# Shaping a nanobody against a beta-ketoacyl synthase domain protein

A phenylalanine projects from a helix of the target and nestles among the starting nanobody's framework and loop side chains. Around it lies a largely hydrophobic surface of helices, loops and strands. The target is a beta-ketoacyl synthase N-terminal domain-containing protein from unclassified Opitutaceae, and the sequence shown may be one domain of it.

Target sequence: MLTAYIQAAHVEDPGDEEPAATRERLKDRFPRGATRRMTQLGLLVGSVMEPLAPTENDTLVYASEYAESRALEGFLDSFPSASPTLFQTSIHPSAVQQFLIQRQQAVRTFFPMTGRENLVAHALQVALLADTPRSLVCGGEERGTWLLQNGVASARTFAFSLSLTKEPGNAIGELSLSETDPAPGELNLLRFFQALRDREPLLLNAAPALRLTLSWR

Starting nanobody: QVQLQESGGGLVQAGGSLRLSCAASGQTYNILLMGWFRQAPGKEREFVALIVFIIDRTYYADSVQGRFTISRDNAETTVYLQMNSLKPEDTAVYYCAALAFGFGSYGGFAAYWGQGTQVTVSS

The predicted pose of the binder on its target:
């Protein structure tokens, strides 16, 4: 059994807010001029990460099922006019990396995670097995446009962050992972976000052989 | 990780044809698109053609539109570039490229490149 105490949890649930509106709403949360090159998801993740004040002593886990699929839409819309440099240097930083770059902030260890199967379970395992005093977990999705109909983009925009410690402190909640007999996993990133947003307890299989208990105080 | 291997380059006279192949191996199910770029001596690498797997859409540079055709073999994750009506200006090293989700230190998109294959079109 792996256990961690939730010291803080922050969420962004902007609904149908357009990227330009997100940028205007959040611009004062970032250094002057920093938001110009950030995506909507970068701004949302950055805003939920800022209160956690990441340090070089933290483990950071970033989880997104569809990653930067809205940025992929924009990339594809540029063809055939796209410059060769765009493709040749098409390393598109994750949302949380955009935030860290703007702050020139390092962490001890960084685990960017993506995929659609068992993502939350694996992200929490990494965070709970880390040997740093504090583990930070963040994630989210940015709603797609035309790629959405192809099943390769999220239907929702949201972001979250968690601060996890091995000691109780003044915790606002608790997470536990334990091995269990195989059964279908029931947890995706949206469902986990909703539990954080609503302070909803969870008792379910986060992956086929992994049971999650989430409780709040 | 994704590995790309090009083949099919060579010497051809103007007006001739060549077919380039690029085979992808490794973690290929995350590949979203593959394509071709080229670099002539002393010039910057330029876009030639692209095929986007998830929507089966192709794109071409204006300089090759109507002469080149990109296609794929779904069974083996292999992409082809059929080059017809070749001109001396098409002389370049042709690079295969792929874009895949979320591997490496960035967590976003990553680009993968082949080592290139020479195409020489003589007048």
């Amino acid at each position: 059994m792996l256990t961690a105490y939730i010291q803080a949890a922050h969420v962004e649930d902007p609904g149908d807010e357009e990227p330009a509106a997100t940028r205007e709403r959040l611009k004062d949360r970032f250094p002057r001029g920093a938001t110009r090159r950030m995506t909507q998801l970068g701004l949302l993740v950055g805003s939920v990460m800022e209160p956690l004040a990441p340090t070089e002593n933290d483990t950071l886990v970033y989880a997104s099922e569809y990653a930067e699929s809205r940025a992929l839409e924009g990339f594809l819309d540029s063809f055939p006019s796209a410059s060769p440099t765009l493709f040749q240097t098409s390393i598109h930083p994750s949302a949380v990396q955009q935030f860290l770059i703007q702050r020139q902030q390092a962490v001890r260890t960084f685990f960017p995670m993506t995929g659609r199967e068992n993502l939350v379970a694996h992200a929490l395992q990494v965070a709970l097995l880390a040997d740093t005093p504090r583990s930070l977990v963040c994630g989210g999705e940015e709603r797609g446009t035309w790629l959405l109909q192809n099943g390769v983009a999220s239907a929702r925009t949201f972001a979250f962050s968690l601060s996890l410690t091995k000691e109780p402190g003044n915790a606002i909640g608790e997470l536990s992972l334990s091995e269990t007999d195989p059964a279908p996993g029931e947890l995706n990133l949206l469902r986990f976000f909703q539990a954080l947003r609503d302070r909803e307890p969870l008792l379910l299989n986060a992956a086929p052989a992994l049971r999650l208990t989430l409780s709040w105080r | 990780q994704v590995q790309l291997q090009e083949s099919g380059g060579g010497l051809v006279q103007a007006g001739g044809s060549l077919r380039l192949s690029c085979a992808a191996s490794g973690q290929t199910y995350n590949i979203l698109l593959m394509g071709w770029f080229r670099q002539a001596p002393g010039k910057e690498r330029e876009f030639v053609a692209l095929i986007v797997f998830i929507i089966d859409r192709t794109y071409y540079a204006d300089s090759v539109q109507g002469r080149f055709t990109i296609s794929r073999d779904n069974a083996e994750t292999t992409v082809y570039l059929q080059m017809n009506s070749l001109k001396p200006e098409d002389t370049a090293v042709y690079y295969c490229a792929a874009l895949a989700f979320g591997f490496g230190s960035y967590g976003g998109f990553a680009a993968y490149w082949g080592q290139g294959t020479q195409v020489t079109v003589s007048s």

Every structure here, and every gain, loss or lack of change, is computed rather than measured. Residues are numbered sequentially along each chain, not by an antibody scheme. Each mutant is made from and compared with the baseline, meaning the best design so far, and all substitutions are in the binder.

## G102F

Problem: What does G102F, which puts a ring on a CDR3 glycine, do to the starting design?

Solution: The predicted effect is negative. G102 has no stable contact with the target, and the mutant cannot be placed reliably. The loop may need glycine's flexibility or small size here, though no contact shows this.

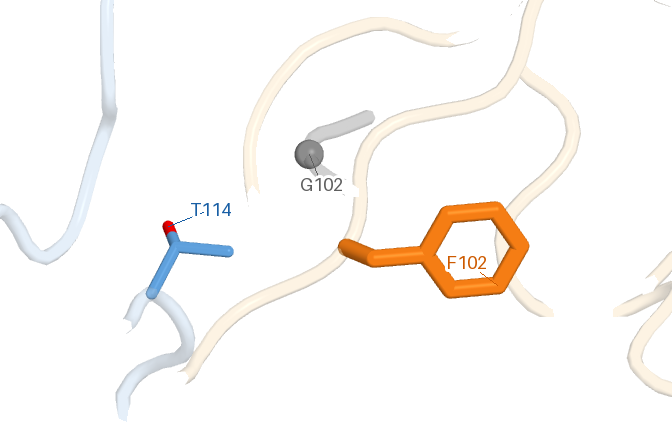
G102F is laid onto the earlier pose near target T114, with the old side chain gray, the new one orange and the target's residues blue. The close-ups each come from a single predicted structure, whose polar contacts are dashed; the description keeps to bonds found in a majority of the models.

## I54V+F103Y

Problem: I54V+F103Y shortens a CDR2 side chain and adds a hydroxyl in CDR3. How does it fare?

Solution: The predicted effect is about neutral, and the baseline stays. Valine rests against target V152 as isoleucine does, and neither ring at binder position 103 makes a lasting contact.

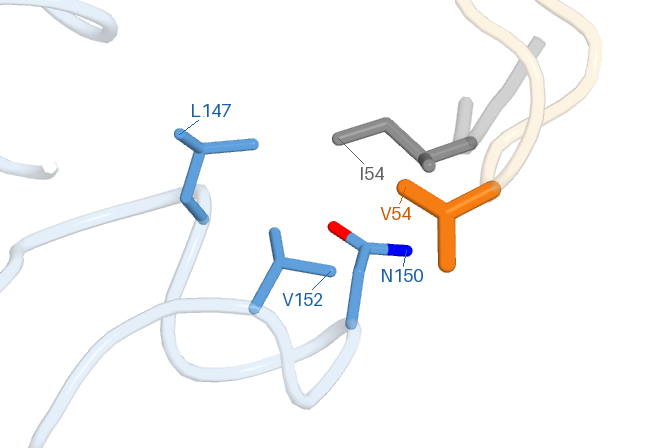
I54V is shown beside target L147, N150 and V152.

## V52R+I55Y

Problem: What follows when V52R+I55Y brings a charge and a ring into CDR2?

Solution: The pair is expected to hurt badly. In the baseline, V52 lies against target L76, and I55 against target W146 and N150. The mutant has no dependable pose. A long, charged arginine probably suits the leucine surface poorly, but tyrosine's bulk could also be responsible.

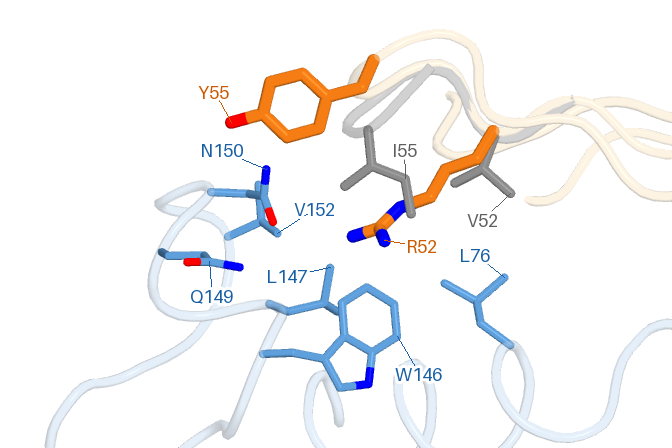
V52R+I55Y is overlaid on the earlier pose near target L76, W146, L147 and N150.

## Y106I

Problem: How does Y106I, exchanging a CDR3 ring for a branched chain, compare with the baseline?

Solution: It is expected to hurt. Y106 packs against target I91, whereas the mutant's placement is uncertain. Isoleucine is amply hydrophobic, so the position may call for the reach or flat face of a ring.

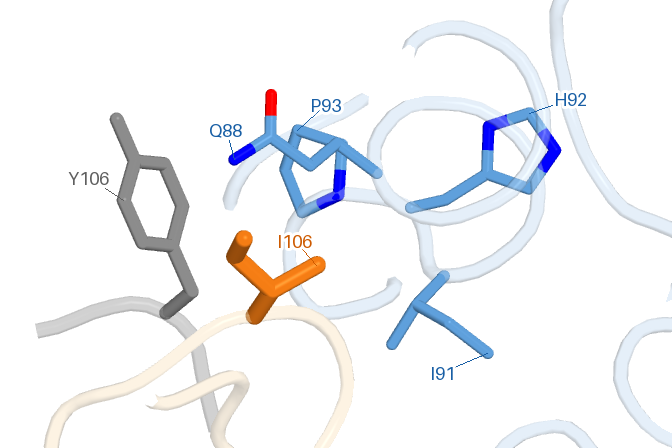
Y106I appears with target Q88, I91, H92 and P93.

## I54P+L99M

Problem: I54P+L99M puts proline in CDR2 and methionine in CDR3. What is the result?

Solution: The predicted effect is negative. Binder residue 54 still meets target V152, and residue 99 still meets target F75 and F87, so the contacts do not explain the loss. Proline's backbone restriction and methionine's extra flexibility are both possible causes.

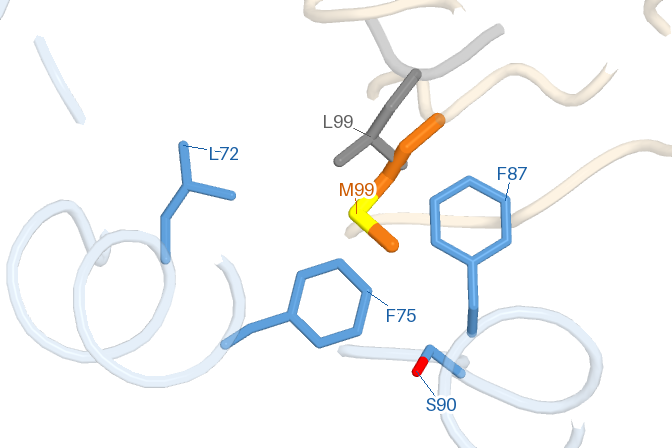
L99M is shown among target L72, F75, F87 and S90.

## I54V

Problem: What does I54V do by itself?

Solution: Alone, it is expected to hurt. I54 touches target V152, and the shorter mutant settles into no reliable pose. Removing a methyl group may weaken that packing. The inference is tentative, since the same valine is tolerated alongside F103Y for reasons the contacts do not reveal.

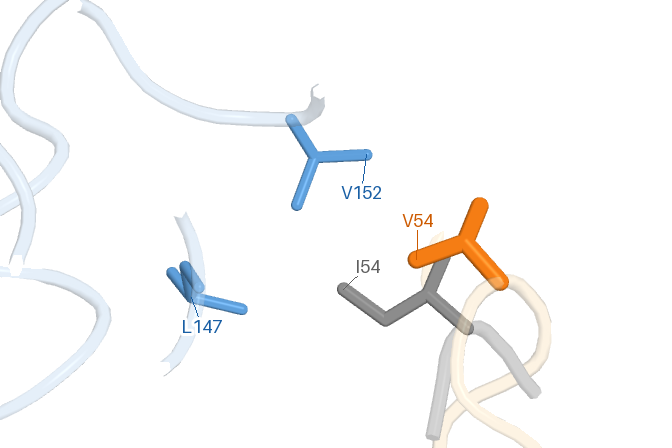
I54V is drawn next to target L147 and V152.

## L33E+I55A

Problem: L33E+I55A adds an acid to CDR1 and trims CDR2. How does the design respond?

Solution: The predicted effect is strongly negative. Baseline L33 packs against target F87, and I55 against target W146 and N150; the mutant's contacts are uncertain. Burying a carboxylate beside a phenyl ring is costly, and alanine covers much less surface than isoleucine. Either could account for the drop.

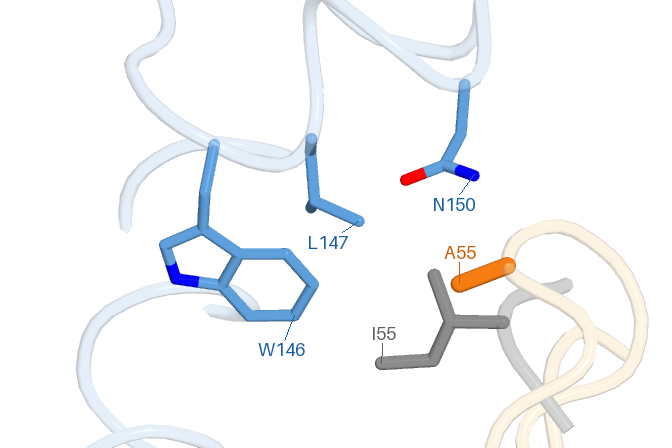
I55A is shown facing target W146, L147 and N150.

## L50Y+G107K

Problem: What comes of enlarging a residue in both CDR2 and CDR3 with L50Y+G107K?

Solution: This is expected to hurt greatly, leaving the starting design as the baseline. L50 sits against target F79, while G107 only grazes target A67, S94 and P112. No trustworthy pose emerges for the mutant. Lysine may lack room where glycine passes close to the target, or tyrosine may crowd target F79.

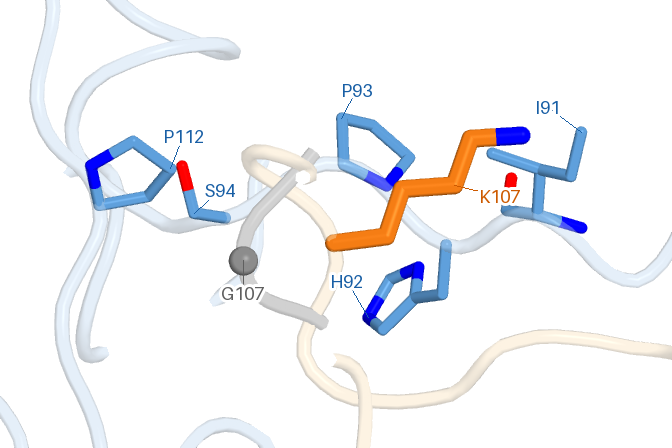
G107K is superimposed on the earlier pose near target I91, H92, P93, S94 and P112.

## F101R+G104F

Problem: F101R+G104F replaces one CDR3 ring with arginine and adds another nearby. What is the net effect?

Solution: The predicted effect is positive, and both substitutions enter the baseline. F101 packs against target A67, whereas R101 lies against target Y66 and hydrogen-bonds to its backbone. Arginine suits such a spot because its long stem can pack while its tip donates to a carbonyl. F104, like the glycine it replaces, only brushes target P112. This mutant alone cannot apportion the credit.

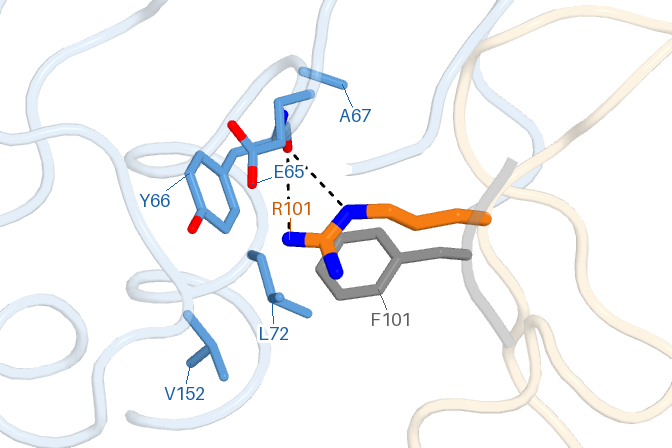
F101R is shown with target E65, Y66, A67, L72 and V152.

## F103Y

Problem: On this baseline, what does F103Y do in CDR3?

Solution: Essentially no change is predicted, so F103 stays. The phenylalanine now rests on target T114, while tyrosine only skims target P112 and T114. That packing seems to contribute little.

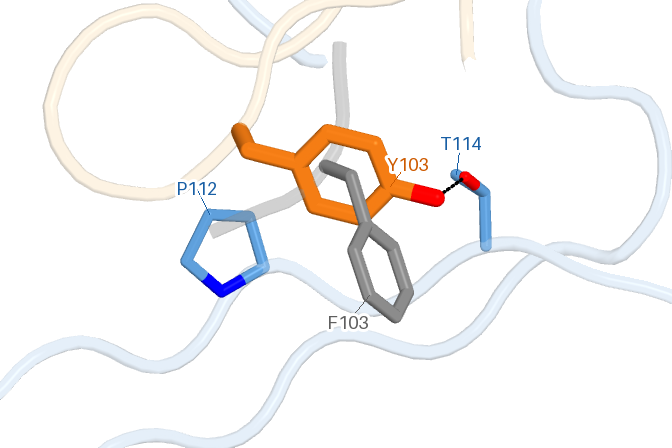
F103Y appears beside target P112 and T114.

## F103D

Problem: What if F103D replaces the same ring with a small acid?

Solution: The predicted effect is again neutral, and the substitution is not kept. Aspartate gives up the packing against target T114 and makes only glancing contact with target P112. Tolerance of both rings and a charge suggests a position largely open to solvent.

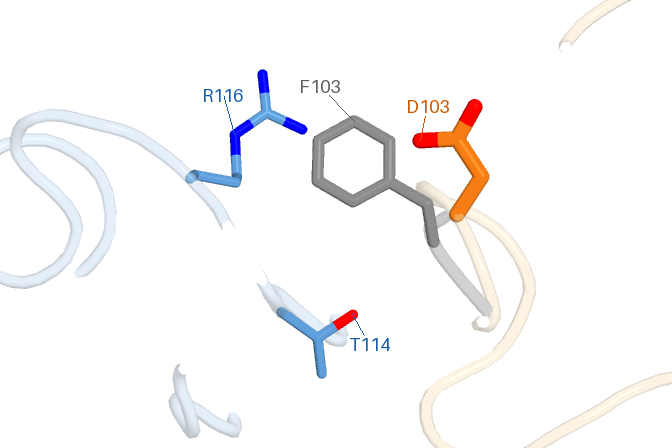
F103D is drawn near target T114 and R116.

## V52F

Problem: How does V52F, a larger hydrophobic residue in CDR2, fare?

Solution: It is expected to hurt severely. Phenylalanine keeps valine's contact with target L76 and reaches target L147 and V152. Binder F104 also gains target F111, and binder Y106 gains target Q97. However, binder L32, L33 and I55 lose their packing against target L72, F75 and W146, respectively. The ring may wedge CDR1 and CDR2 out of position, at a cost the new contacts do not repay.

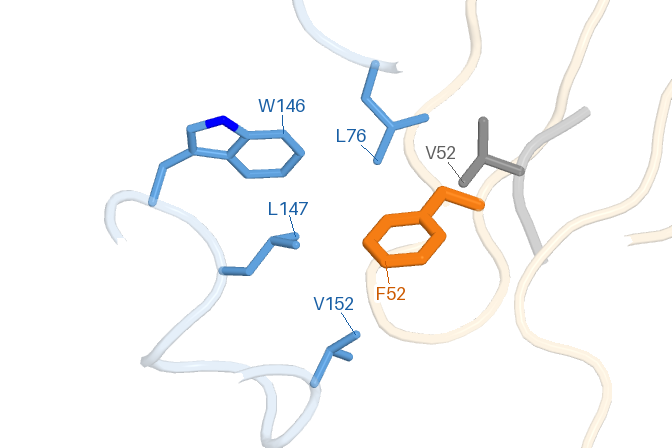
V52F is shown among target L76, W146, L147 and V152.

## R101L

Problem: What happens when R101L makes this CDR3 position nonpolar?

Solution: The predicted effect is negative. Leucine loses both the hydrogen bond and the packing at target Y66, and scarcely reaches target T114. Binder L32 and L33 also part from target L72 and F75. Arginine's reach and polar tip appear to help seat the binder.

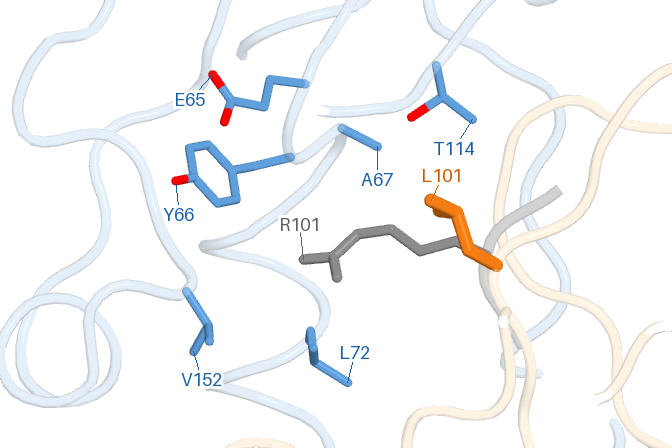
R101L appears with target E65, Y66, A67, L72 and T114.

## L33W+L99Y

Problem: L33W+L99Y turns leucines in CDR1 and CDR3 into aromatics. What is the outcome?

Solution: A large negative effect is predicted. Both leucines pack against target F75, and L33 also meets target F87. The mutant cannot be positioned with confidence. The target's rings probably leave too little space for one or both replacements.

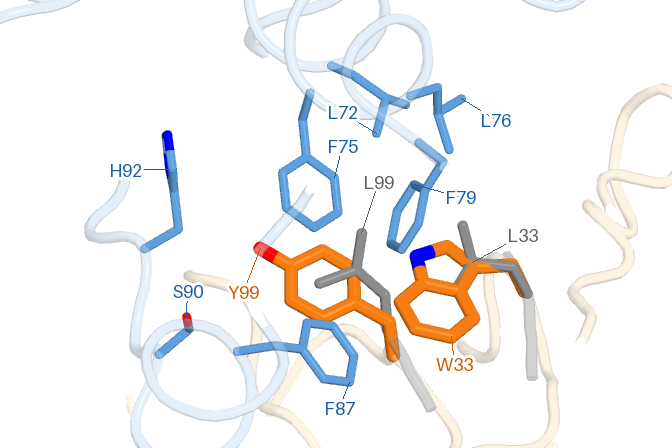
L33W+L99Y is shown near target L72, F75, F79 and F87.

## Y106F

Problem: What does removing a CDR3 hydroxyl through Y106F do?

Solution: It is expected to help, and is carried forward. In the baseline, Y106 shares a backbone-to-backbone hydrogen bond with target S94. F106 still bonds to S94 through its backbone, and its ring packs against target Q97 and F110. Without a hydroxyl to bury, the ring may settle more closely. Together with Y106I, this points to a preference for a nonpolar aromatic.

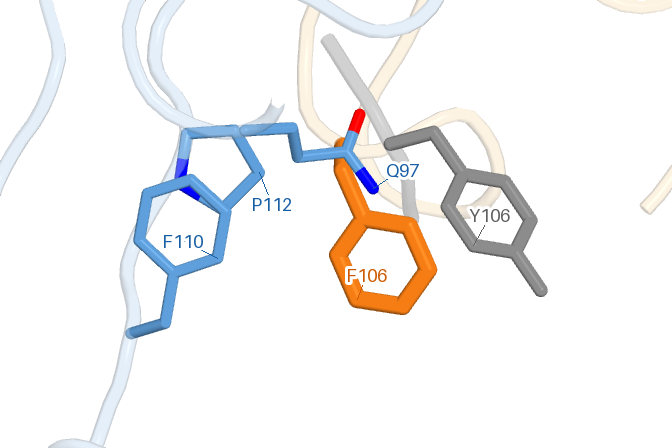
Y106F is drawn with target Q97, F110 and P112.

## A110E

Problem: How does A110E, an acid near the end of CDR3, affect the design?

Solution: The predicted effect is positive, and E110 joins the baseline. Alanine hardly reaches target I91, whereas glutamate packs against it, plausibly using its methylene groups while the charge stays in water. Binder F104 and S105 gain backbone hydrogen bonds to target Q97 and S94, respectively, and binder I55 gains target L147. In exchange, binder L32, I54 and R101 lose packing against target L72, V152 and Y66. The benefit may therefore come from a broader resettling of the loops.

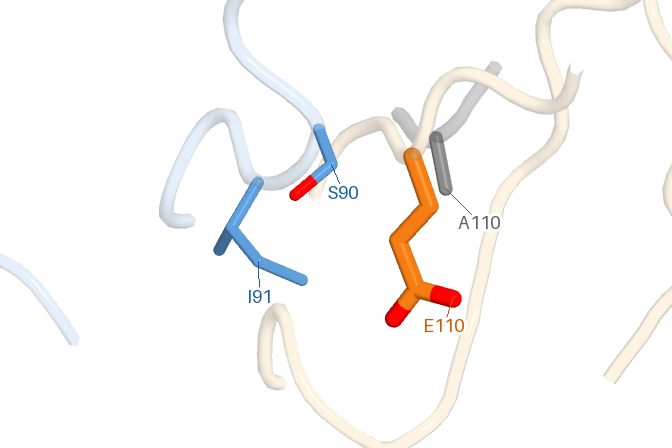
A110E is shown beside target S90 and I91.

## R101F

Problem: What happens when R101F restores the original CDR3 residue in this setting?

Solution: The reversion is expected to hurt greatly, so R101 stays. Phenylalanine packs against target T114 but cannot supply the hydrogen bond to the target's Y66 backbone. Although binder I54 regains target V152, binder S105 loses a hydrogen bond to target S94, and E110 leaves target I91. As with R101L, arginine seems to steady contacts beyond its own.

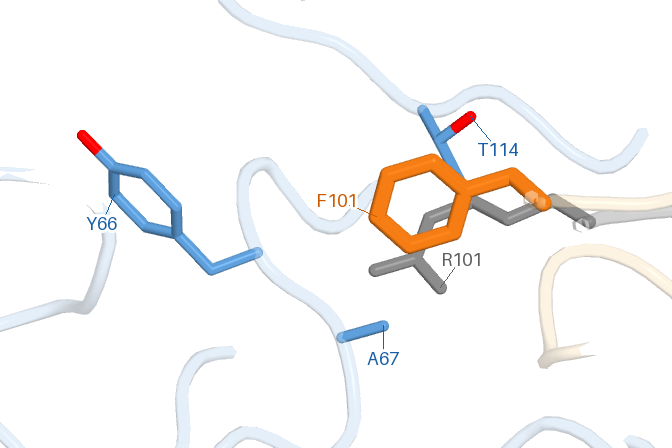
R101F appears with target Y66, A67 and T114.

## F101R+G104F+Y106F+A110E

The best design overall carries F101R+G104F+Y106F+A110E. It is predicted to be far better than the start, with moderate confidence in its modelled interface.

Final nanobody: QVQLQESGGGLVQAGGSLRLSCAASGQTYNILLMGWFRQAPGKEREFVALIVFIIDRTYYADSVQGRFTISRDNAETTVYLQMNSLKPEDTAVYYCAALARGFFSFGGFEAYWGQGTQVTVSS

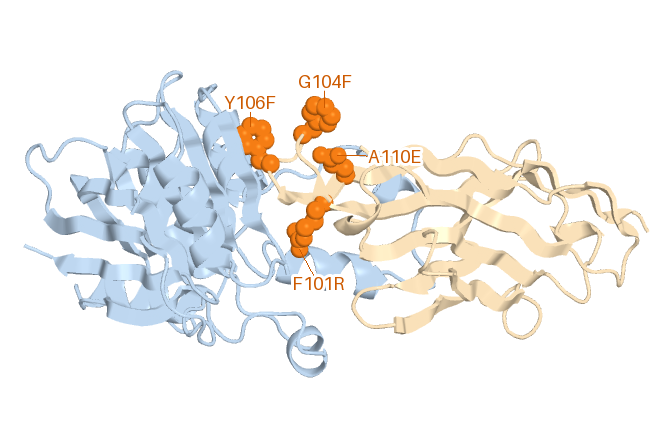
The final complex shows the target in pale blue and the binder in pale orange, with side chains that differ from the start as orange spheres.

## What this target wants from a binder

The predictions favor a closely fitted hydrophobic face over the target's phenylalanines. Binder L33, F37, A97, A111 and W113 surround target F87; binder F47, L50 and Y59 cover target F79; and binder L33 and L99 meet target F75. Binder I55 extends the face to target W146, L147 and N150. Many of these positions are never varied alone or at all, so their roles rest mainly on modelled contacts.

In CDR3, the predictions favor arginine at 101 to reach the target's Y66 backbone, phenylalanine at 106 against target V96, Q97, L100 and F110, and glutamate over alanine at 110 beside target I91. The loop's backbone adds hydrogen bonds to target S90, H92, S94 and Q97. Binder position 103 accepts a ring or an acid, while the separate value of F104 is unknown.

The predictions disfavor a ring at binder position 52 or 102, a nonpolar residue at 101, isoleucine at 106, and shortening I54 on its own. Paired substitutions also warn against adding bulk or charge among binder residues 33, 50, 55, 99 and 107. Across the hydrophobic face, the existing aliphatic side chains are expected to serve better than larger ones, even when a larger one touches more of the target.